# Design review: a two-helix minibinder against an Acidobacteriota carbonic anhydrase

The target is a carbonic anhydrase from Acidobacteriota; the sequence may be one domain of it.

Target sequence: MPSFQPQTKINAQPTDALVVFCSDHRFRAGIEEFLNQGLRLNENYDLLVIPGGPQCLTLVEYLPKFSWAGWRWFRFLVEAHDLKQLILVAHQDCGWYKDLPLHLHDSQEPRKRQEQDLRKAQKSLAKEFPDLNIQSYYAEYDAEGRINVEALES

Starting binder, 83 residues: DDDLMDVFMALYRVHEEILDSISLSDFESYYVYARFENDLIDAAVDILNEYKNGDYDDVEEFKEYARDRLRDAYRELKRRYMR

Co-folded model of the target and the binder:
Amino acid sequence: MPSFQPQTKINAQPTDALVVFCSDHRFRAGIEEFLNQGLRLNENYDLLVIPGGPQCLTLVEYLPKFSWAGWRWFRFLVEAHDLKQLILVAHQDCGWYKDLPLHLHDSQEPRKRQEQDLRKAQKSLAKEFPDLNIQSYYAEYDAEGRINVEALES
Amino acid sequence: DDDLMDVFMALYRVHEEILDSISLSDFESYYVYARFENDLIDAAVDILNEYKNGDYDDVEEFKEYARDRLRDAYRELKRRYMR
Repeated sequence: MPSFQPQTKINAQPTDALVVFCSDHRFRAGIEEFLNQGLRLNENYDLLVIPGGPQCLTLVEYLPKFSWAGWRWFRFLVEAHDLKQLILVAHQDCGWYKDLPLHLHDSQEPRKRQEQDLRKAQKSLAKEFPDLNIQSYYAEYDAEGRINVEALES
Repeated sequence: DDDLMDVFMALYRVHEEILDSISLSDFESYYVYARFENDLIDAAVDILNEYKNGDYDDVEEFKEYARDRLRDAYRELKRRYMR
């Protein structure tokens, strides 16, 4: 196919929101439904999708160059678009978190580690960008594959 | 609090200040610039690891030392790589 022309036109609406979540495809449609219908963002957000999602900001102990790259991307996006809202989504059964055990002490359940990393990220982001509204969420699924997205206290 | 994260952010901010102060035209090529930046990041990581592997009880004192160390590294890398 030499070219494809979608029916959807460019979204000319400005946005001040950034959403960050993991690249895991199993949660993609459910998280998008949550963002558009639950939070009513209606596709008006920038998106950063990477393995482990927002954890990249907190890998300073063992993988500091990953955190260096993450902070450069986050600062660019926040400042270039004058963002006012940041949404961080972690999810159950994350392959990236399972792949990190070789050089880390694994004394916590995976969800506890994810929530700890989110709190660290939020604290640092709030200090660096004090006017930014930051909300964190956790996505999980049940035995029937139904997805639930829960707001996390921070 | 994670004091290591605090040291990381102090180093990162100095790095951003340095990058704001230079231009790609200060280097012979993008390749030379890339080597400069990689070496600067390596220096920052070395300083971060010094905090991680040491037993420092005053993070604010170490942060000032870390800033000075990274700026010194920049001056050496400037002589090596910049026009």

The structures, and the changes in binding reported here, come from computation; nobody has measured them.

## 1. E37Q + A44K

So, the E37Q + A44K variant versus the incumbent, here the starting design: it was predicted to bind far more weakly. Both positions are on the binder's helix 2. In the incumbent, E37 formed a salt bridge with the target's R72, and A44 packed against the target's W68. The variant gave no reliable model of the complex, so its new contacts are unknown. Q37 has no charge to offer R72, and K44 puts a long, charged chain where a small one had met an aromatic ring. Either change could plausibly hurt, and the pair doesn't show which did. The starting design stayed the incumbent.

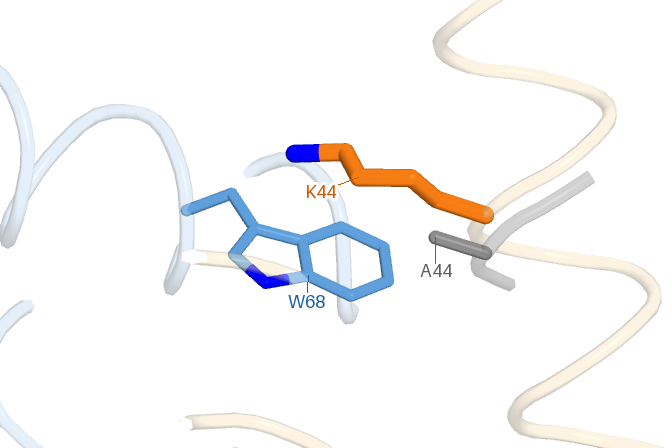
Close-up of A44K, with the old side chain in gray, the new one in orange and the target's W68 in blue. Dashes in these pictures mark polar contacts in a single prediction; the text goes by what most predictions agree on, which may be fewer bonds.

## 2. F8L + Y12W

When F8L + Y12W was modeled on helix 1, the complex with the target was predicted to be destabilized, by a plain margin. F8 had packed on the target's V60, S67, W68 and W71; L8 kept only V60 and W68. Y12 had packed on the target's W68, W71, R72 and R75, and its side chain had hydrogen-bonded to the backbone of W71. W12 still met W68, W71 and R75 and added E128, but lost R72 and the hydrogen bond. Elsewhere, the binder's D20 gained a salt bridge with the target's R75 while D6 lost its own with K127. The likeliest reading is that a smaller residue 8 and a missing hydrogen bond at 12 outweighed the gains, though the two were not separated. The incumbent was unchanged.

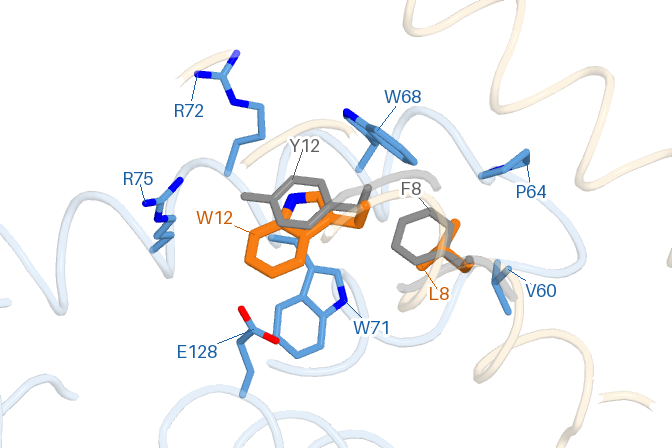
Close-up of F8L and Y12W, with the target's V60, P64, W68, W71, R72, R75 and E128 in blue.

## 3. E16M + L19F

All told, the E16M + L19F variant was predicted to bind the target more strongly, by a plain margin. Both positions are further along helix 1. E16 had held a salt bridge with the target's R72, which M16 gave up in exchange for packing on R72 and R75. L19 had made only marginal contact with R72, and the larger F19 packed on it properly. The binder's D20 also gained a salt bridge with the target's R75, while D6 lost the one with K127. The side chains of arginines have long carbon stretches that can take hydrophobic packing, which may be why this exchange paid. Credit belongs to the pair. This variant became the incumbent.

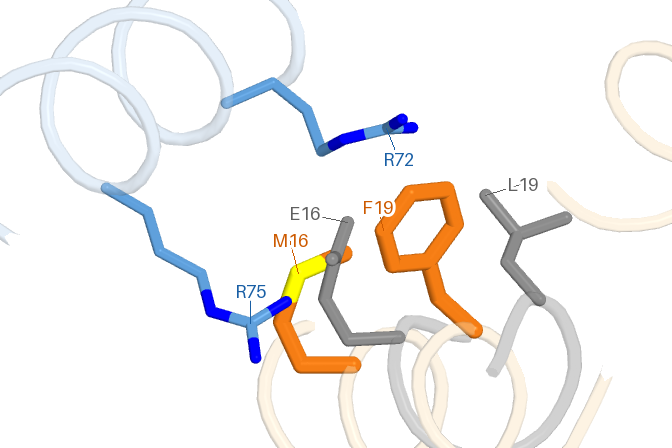
Close-up of E16M and L19F, with the target's R72 and R75 in blue.

## 4. H15M

If H15M were made in this incumbent, binding of the binder to the target would probably be compromised, by a plain margin. H15, on helix 1, both packed on the target's W68 and hydrogen-bonded to it. M15 kept the packing but, having no polar group suited to the job, lost the hydrogen bond. That loss is a reasonable explanation in this background, since no other contact was seen to change. The incumbent kept H15.

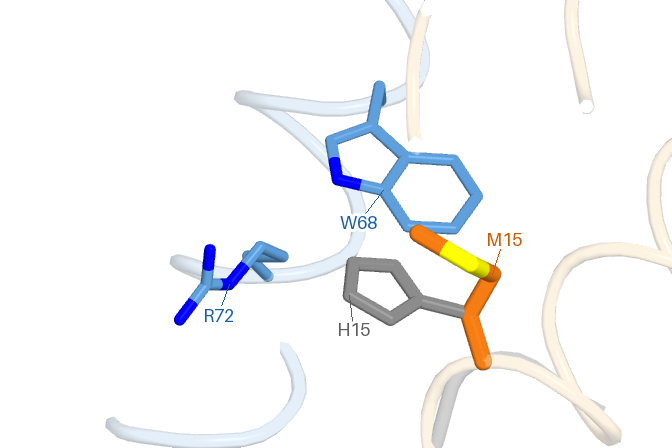
Close-up of H15M, with the target's W68 and R72 in blue.

## 5. E17S + I41Y

What the E17S + I41Y variant did to predicted binding, relative to the incumbent, was reduce it severely. E17, on helix 1, had no steady contact with the target, and neither did S17. I41, on helix 2, had packed on the target's K65 and W68. Y41 kept both and added a hydrogen bond to the backbone of K65. Its neighbors fared less well: the binder's D42 lost its salt bridge with K65, and V45 lost its packing on both P64 and K65, while L48 gained V60. The bulkier tyrosine may have disturbed the helix 2 contacts around it, but this pair alone could not assign the blame. The incumbent stood.

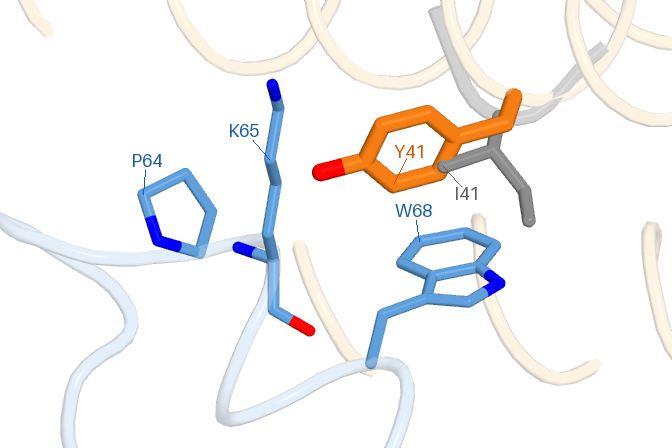
Close-up of I41Y, with the target's P64, K65 and W68 in blue.

## 6. D2N + L48E

So, the D2N + L48E variant versus the incumbent: binding was predicted to be far weaker. D2, near the start of helix 1, had been only loosely in touch with the target's K120 and K123, and asparagine removed its negative charge. L48, on helix 2, had packed on the target's P64, and glutamate replaced that hydrophobic side chain with a charged one. No trustworthy arrangement of the complex emerged, so the new contacts can't be described. A charge facing a proline is the more obvious suspect, but the substitutions were not tested apart. The incumbent was retained.

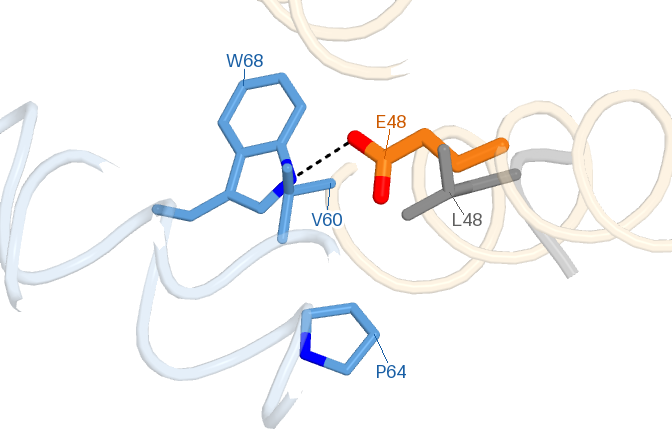
Close-up of L48E, with the target's V60, P64 and W68 in blue.

## 7. I41Y

When I41Y was modeled on its own, the complex with the target was predicted to be strongly destabilized. As before, Y41 kept the packing of I41 on the target's K65 and W68 and gained a hydrogen bond to the backbone of K65. The binder's L48 again picked up V60, and V45 again lost P64, but this time D42 kept its salt bridge with K65. So the tyrosine was enough by itself for a large predicted loss, even with E17 in place. Its size is the probable problem; the added hydrogen bond did not compensate. I41 remained in the incumbent.

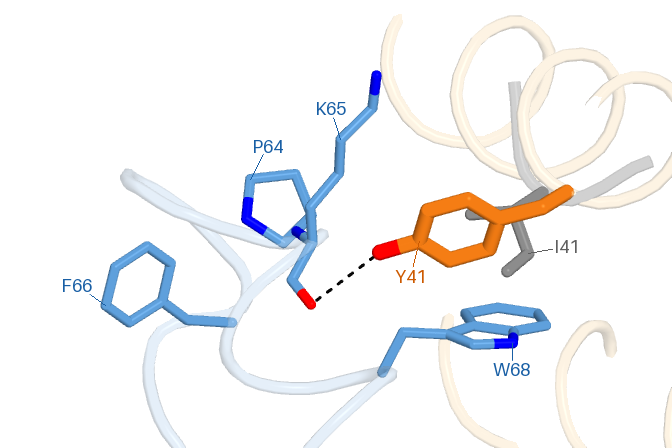
Close-up of I41Y as a single substitution, with the target's P64, K65, F66 and W68 in blue.

## 8. R13D + N38D

All told, the R13D + N38D variant was predicted to bind the target more strongly, by a plain margin. R13, on helix 1, had packed on the target's E128 and formed a salt bridge with it. D13 gave that up and placed a like charge close to E128, which would ordinarily be unfavorable. On helix 2, neither N38 nor D38 had a steady contact with the target. The only recorded gain was the binder's M9 packing on S124. These contacts do not explain the improvement, and the two substitutions can't be told apart. The variant became the incumbent.

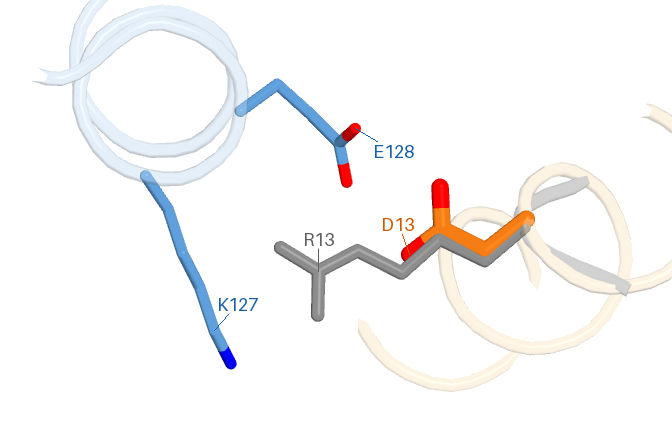
Close-up of R13D, with the target's K127 and E128 in blue.

## 9. Y12M

If Y12M were made, binding of this binder to the target would probably be compromised, by a plain margin. Y12 had packed on the target's W68, W71 and R72, with a side-chain hydrogen bond to the backbone of W71. M12 held W68 and R72 and reached R75, but lost W71 altogether. Around it, the binder's D6 regained a salt bridge with K127, M5 took over the S124 contact from M9, and D13 replaced D20 as the partner of R75, while M16 lost R75. Methionine has neither an aromatic ring nor a hydroxyl, which probably accounts for the lost contact with W71. The incumbent kept Y12.

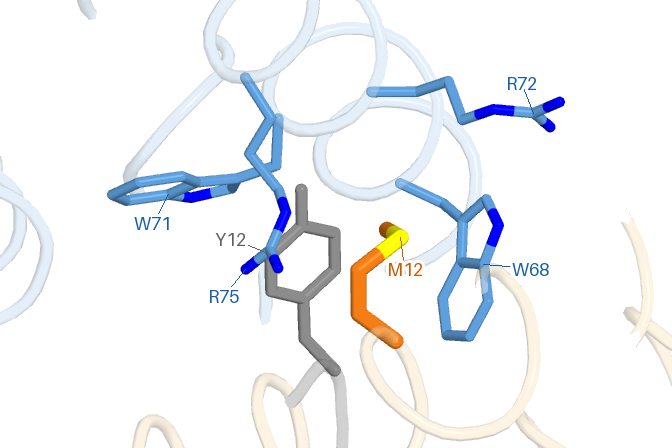
Close-up of Y12M, with the target's W68, W71, R72 and R75 in blue.

## 10. L4R

What the L4R variant did to predicted binding, relative to the incumbent, was reduce it severely. L4, near the start of helix 1, had packed on the target's V60 and E61. R4 stayed against E61 but lost V60, and no salt bridge with E61 appeared. The binder also lost the salt bridge from D2 to the target's K123 and the packing of L11 on W68. Trading a hydrophobic side chain for a charged one beside a valine is the likely cause. The incumbent was not replaced.

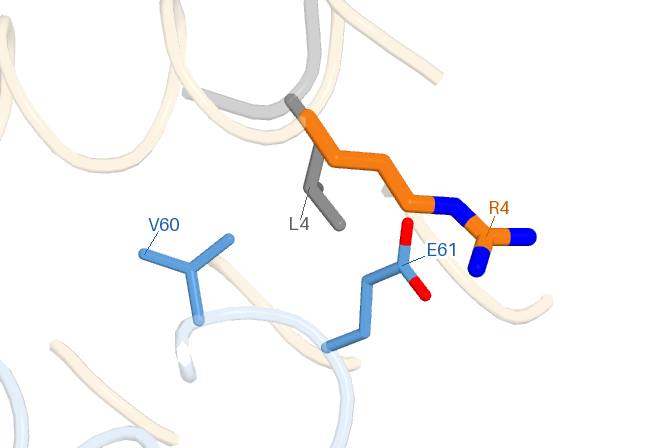
Close-up of L4R, with the target's V60 and E61 in blue.

## 11. F8R + V45E

So, the F8R + V45E variant versus the incumbent: binding was predicted to be far weaker. F8 had packed on the target's V60, S67, W68 and W71 from helix 1, and V45 on P64 and K65 from helix 2. Both hydrophobic residues became charged, and the complex could not be modeled with confidence. Putting charge into a largely hydrophobic contact is a fair explanation, though how much each substitution cost is unknown. The incumbent stayed.

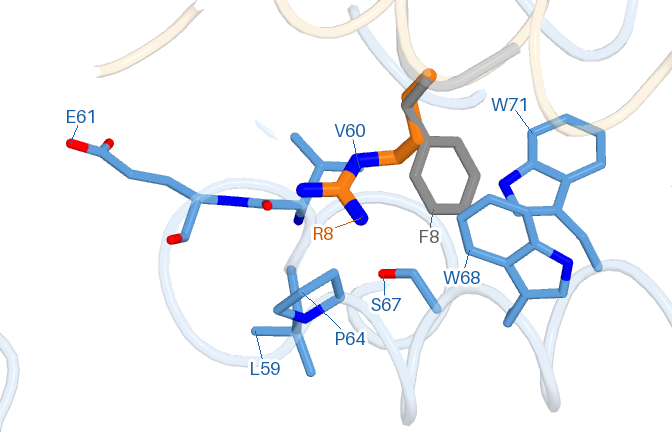
Close-up of F8R, with the variant laid onto the earlier design's pose and the target's L59, V60, E61, P64, S67, W68 and W71 in blue.

## 12. K52H

When K52H was modeled, the complex with the target was predicted to be destabilized, by a plain margin. K52, on helix 2, had packed on the target's E61 and hydrogen-bonded to its backbone through the side chain. H52 kept the packing and lost the hydrogen bond. Histidine is shorter than lysine, which may be why that bond was not kept. K52 stayed in the incumbent.

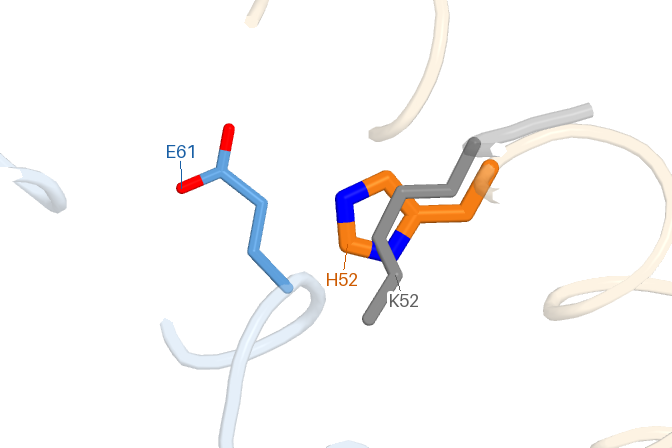
Close-up of K52H, with the target's E61 in blue.

## 13. H15M

All told, the H15M variant, now built on the background carrying D13 and D38, was predicted to bind the target more strongly, by a plain margin. The local exchange was the same as before: M15 packed on the target's W68 without the hydrogen bond H15 had made. This time the surroundings shifted too. The binder's F8 gained packing on P64 and a hydrogen bond from its backbone to W68, and V45 moved its packing from P64 to W68. Those gains may have repaid the lost bond, which would make the value of methionine here dependent on its background. The variant became the incumbent.

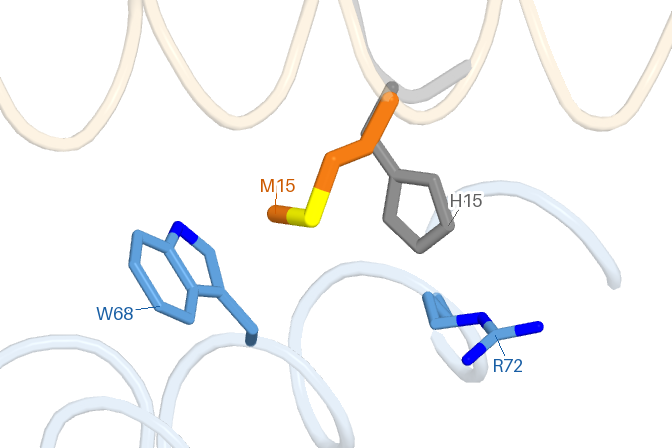
Close-up of H15M in the later background, with the target's W68 and R72 in blue.

## 14. D1N + M5P

If D1N + M5P were made, binding of this binder to the target would probably be severely compromised. D1, in the loop before helix 1, was only marginally in contact with the target's K120. M5, on helix 1, had packed on V60 and W71. The model settled on no dependable complex. Proline tends to disrupt helices, so M5P is the likelier culprit, but D1N was changed alongside it. The incumbent held.

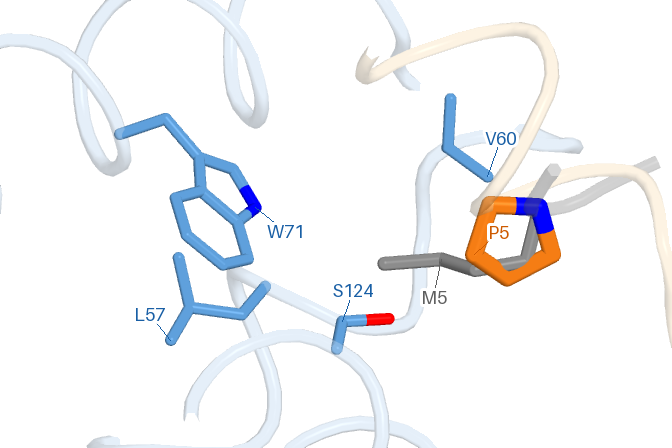
Close-up of M5P, with the target's L57, V60, W71 and S124 in blue.

## 15. F8Y + L48F

What the F8Y + L48F variant did to predicted binding, relative to the incumbent, was reduce it severely. F8 had packed on the target's V60, P64, S67, W68 and W71, with its backbone hydrogen-bonded to W68; L48 had packed on P64. Neither new side chain could be placed reliably. Tyrosine adds a polar hydroxyl and phenylalanine adds bulk, and either may have fitted poorly. The incumbent was unchanged.

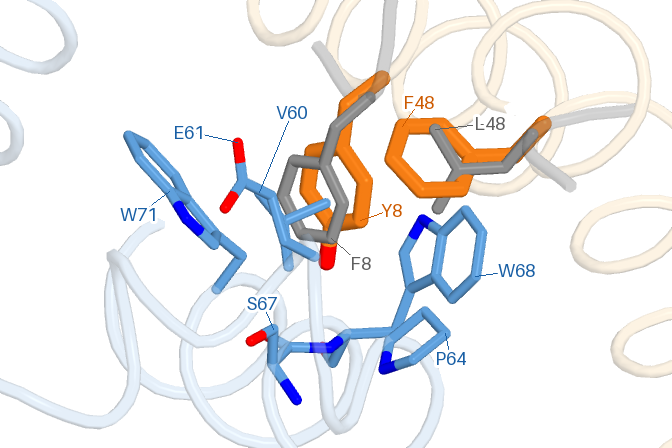
Close-up of F8Y and L48F, with the target's V60, E61, P64, S67, W68 and W71 in blue.

## 16. D1E + F8W

So, the D1E + F8W variant versus the incumbent: binding was predicted to be far weaker. D1E kept the negative charge at a position with only slight contact to the target's K120. F8W replaced the phenylalanine facing V60, P64, S67, W68 and W71 with a larger aromatic residue. The modeled complex was again too uncertain to read. Excess size at position 8 is the plausible reason, though not an isolated one. The incumbent kept D1 and F8.

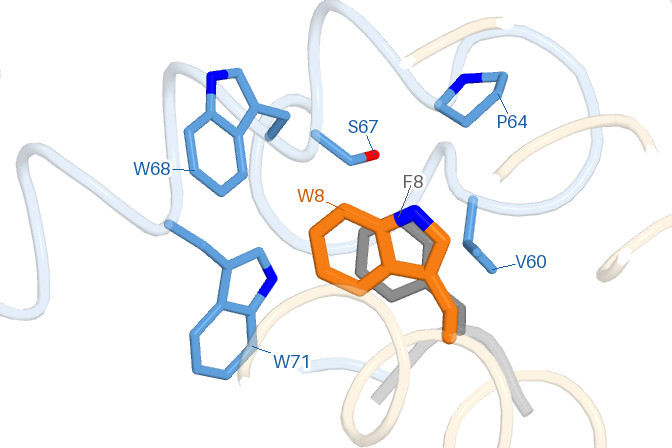
Close-up of F8W, with the target's V60, P64, S67, W68 and W71 in blue.

## 17. L4F + K52E

When L4F + K52E was modeled, the complex with the target was predicted to be strongly destabilized. L4 had packed on the target's V60 and E61, and K52 had packed on E61 and hydrogen-bonded to its backbone. No convincing pose was found for the variant. K52E reverses a charge beside the acidic E61, so repulsion is a reasonable suspicion, but the larger F4 may have contributed. The incumbent was not displaced.

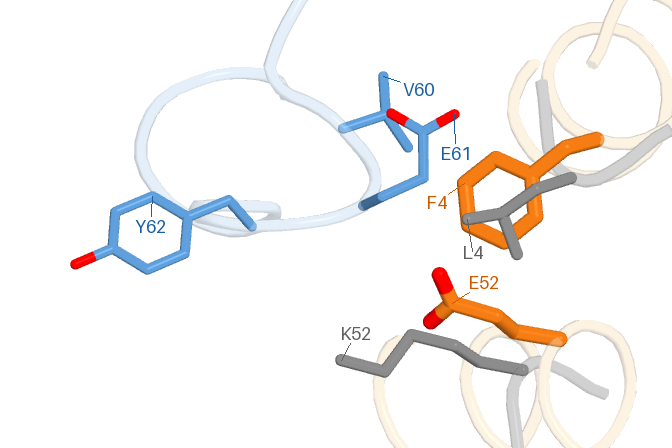
Close-up of L4F and K52E, with the target's V60, E61 and Y62 in blue.

## The overall best and what this target wants

The best design overall was the variant from section 13, which carried R13D, H15M, E16M, L19F and N38D. It was predicted to bind far more strongly than the starting design, with a confidently modeled interface.

Final binder: DDDLMDVFMALYDVMMEIFDSISLSDFESYYVYARFEDDLIDAAVDILNEYKNGDYDDVEEFKEYARDRLRDAYRELKRRYMR

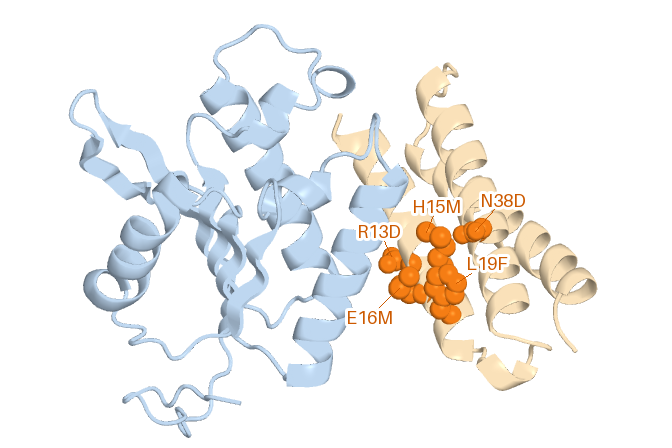
The whole final complex, with the target in pale blue, the binder in pale orange and the side chains that differ from the start as orange spheres.

The predictions favor a hydrophobic helix 1 laid against the target's V60, W68 and W71. Position 8 is central and favored phenylalanine: leucine, arginine, tyrosine and tryptophan all came out worse, though always alongside another substitution. Position 4 wants a hydrophobic side chain; arginine alone was costly, and phenylalanine failed only in company. Position 12 favors tyrosine, which combines aromatic packing with a hydrogen bond to the backbone of W71. Methionine alone was worse there, as was tryptophan in a pair.

Near the target's R72 and R75, M16 and F19 were favored together, with acidic D20 and E37 supplying salt bridges. Position 15 depends on context: methionine lost in one background and won in a later one. D13 and D38 helped as a pair for reasons the contacts leave open, so they are a weak basis for a general rule.

On helix 2, position 41 wants isoleucine rather than the bulkier tyrosine, and position 52 wants lysine, whose side chain reaches the backbone of E61. Small or hydrophobic residues at 44, 45 and 48 suit W68, P64 and the neighboring K65; charged replacements there all fell in pairs, so that caution is sensible but unproven. The predictions also advise against proline at position 5, and against assuming that one extra hydrogen bond will pay for a side chain that is too large.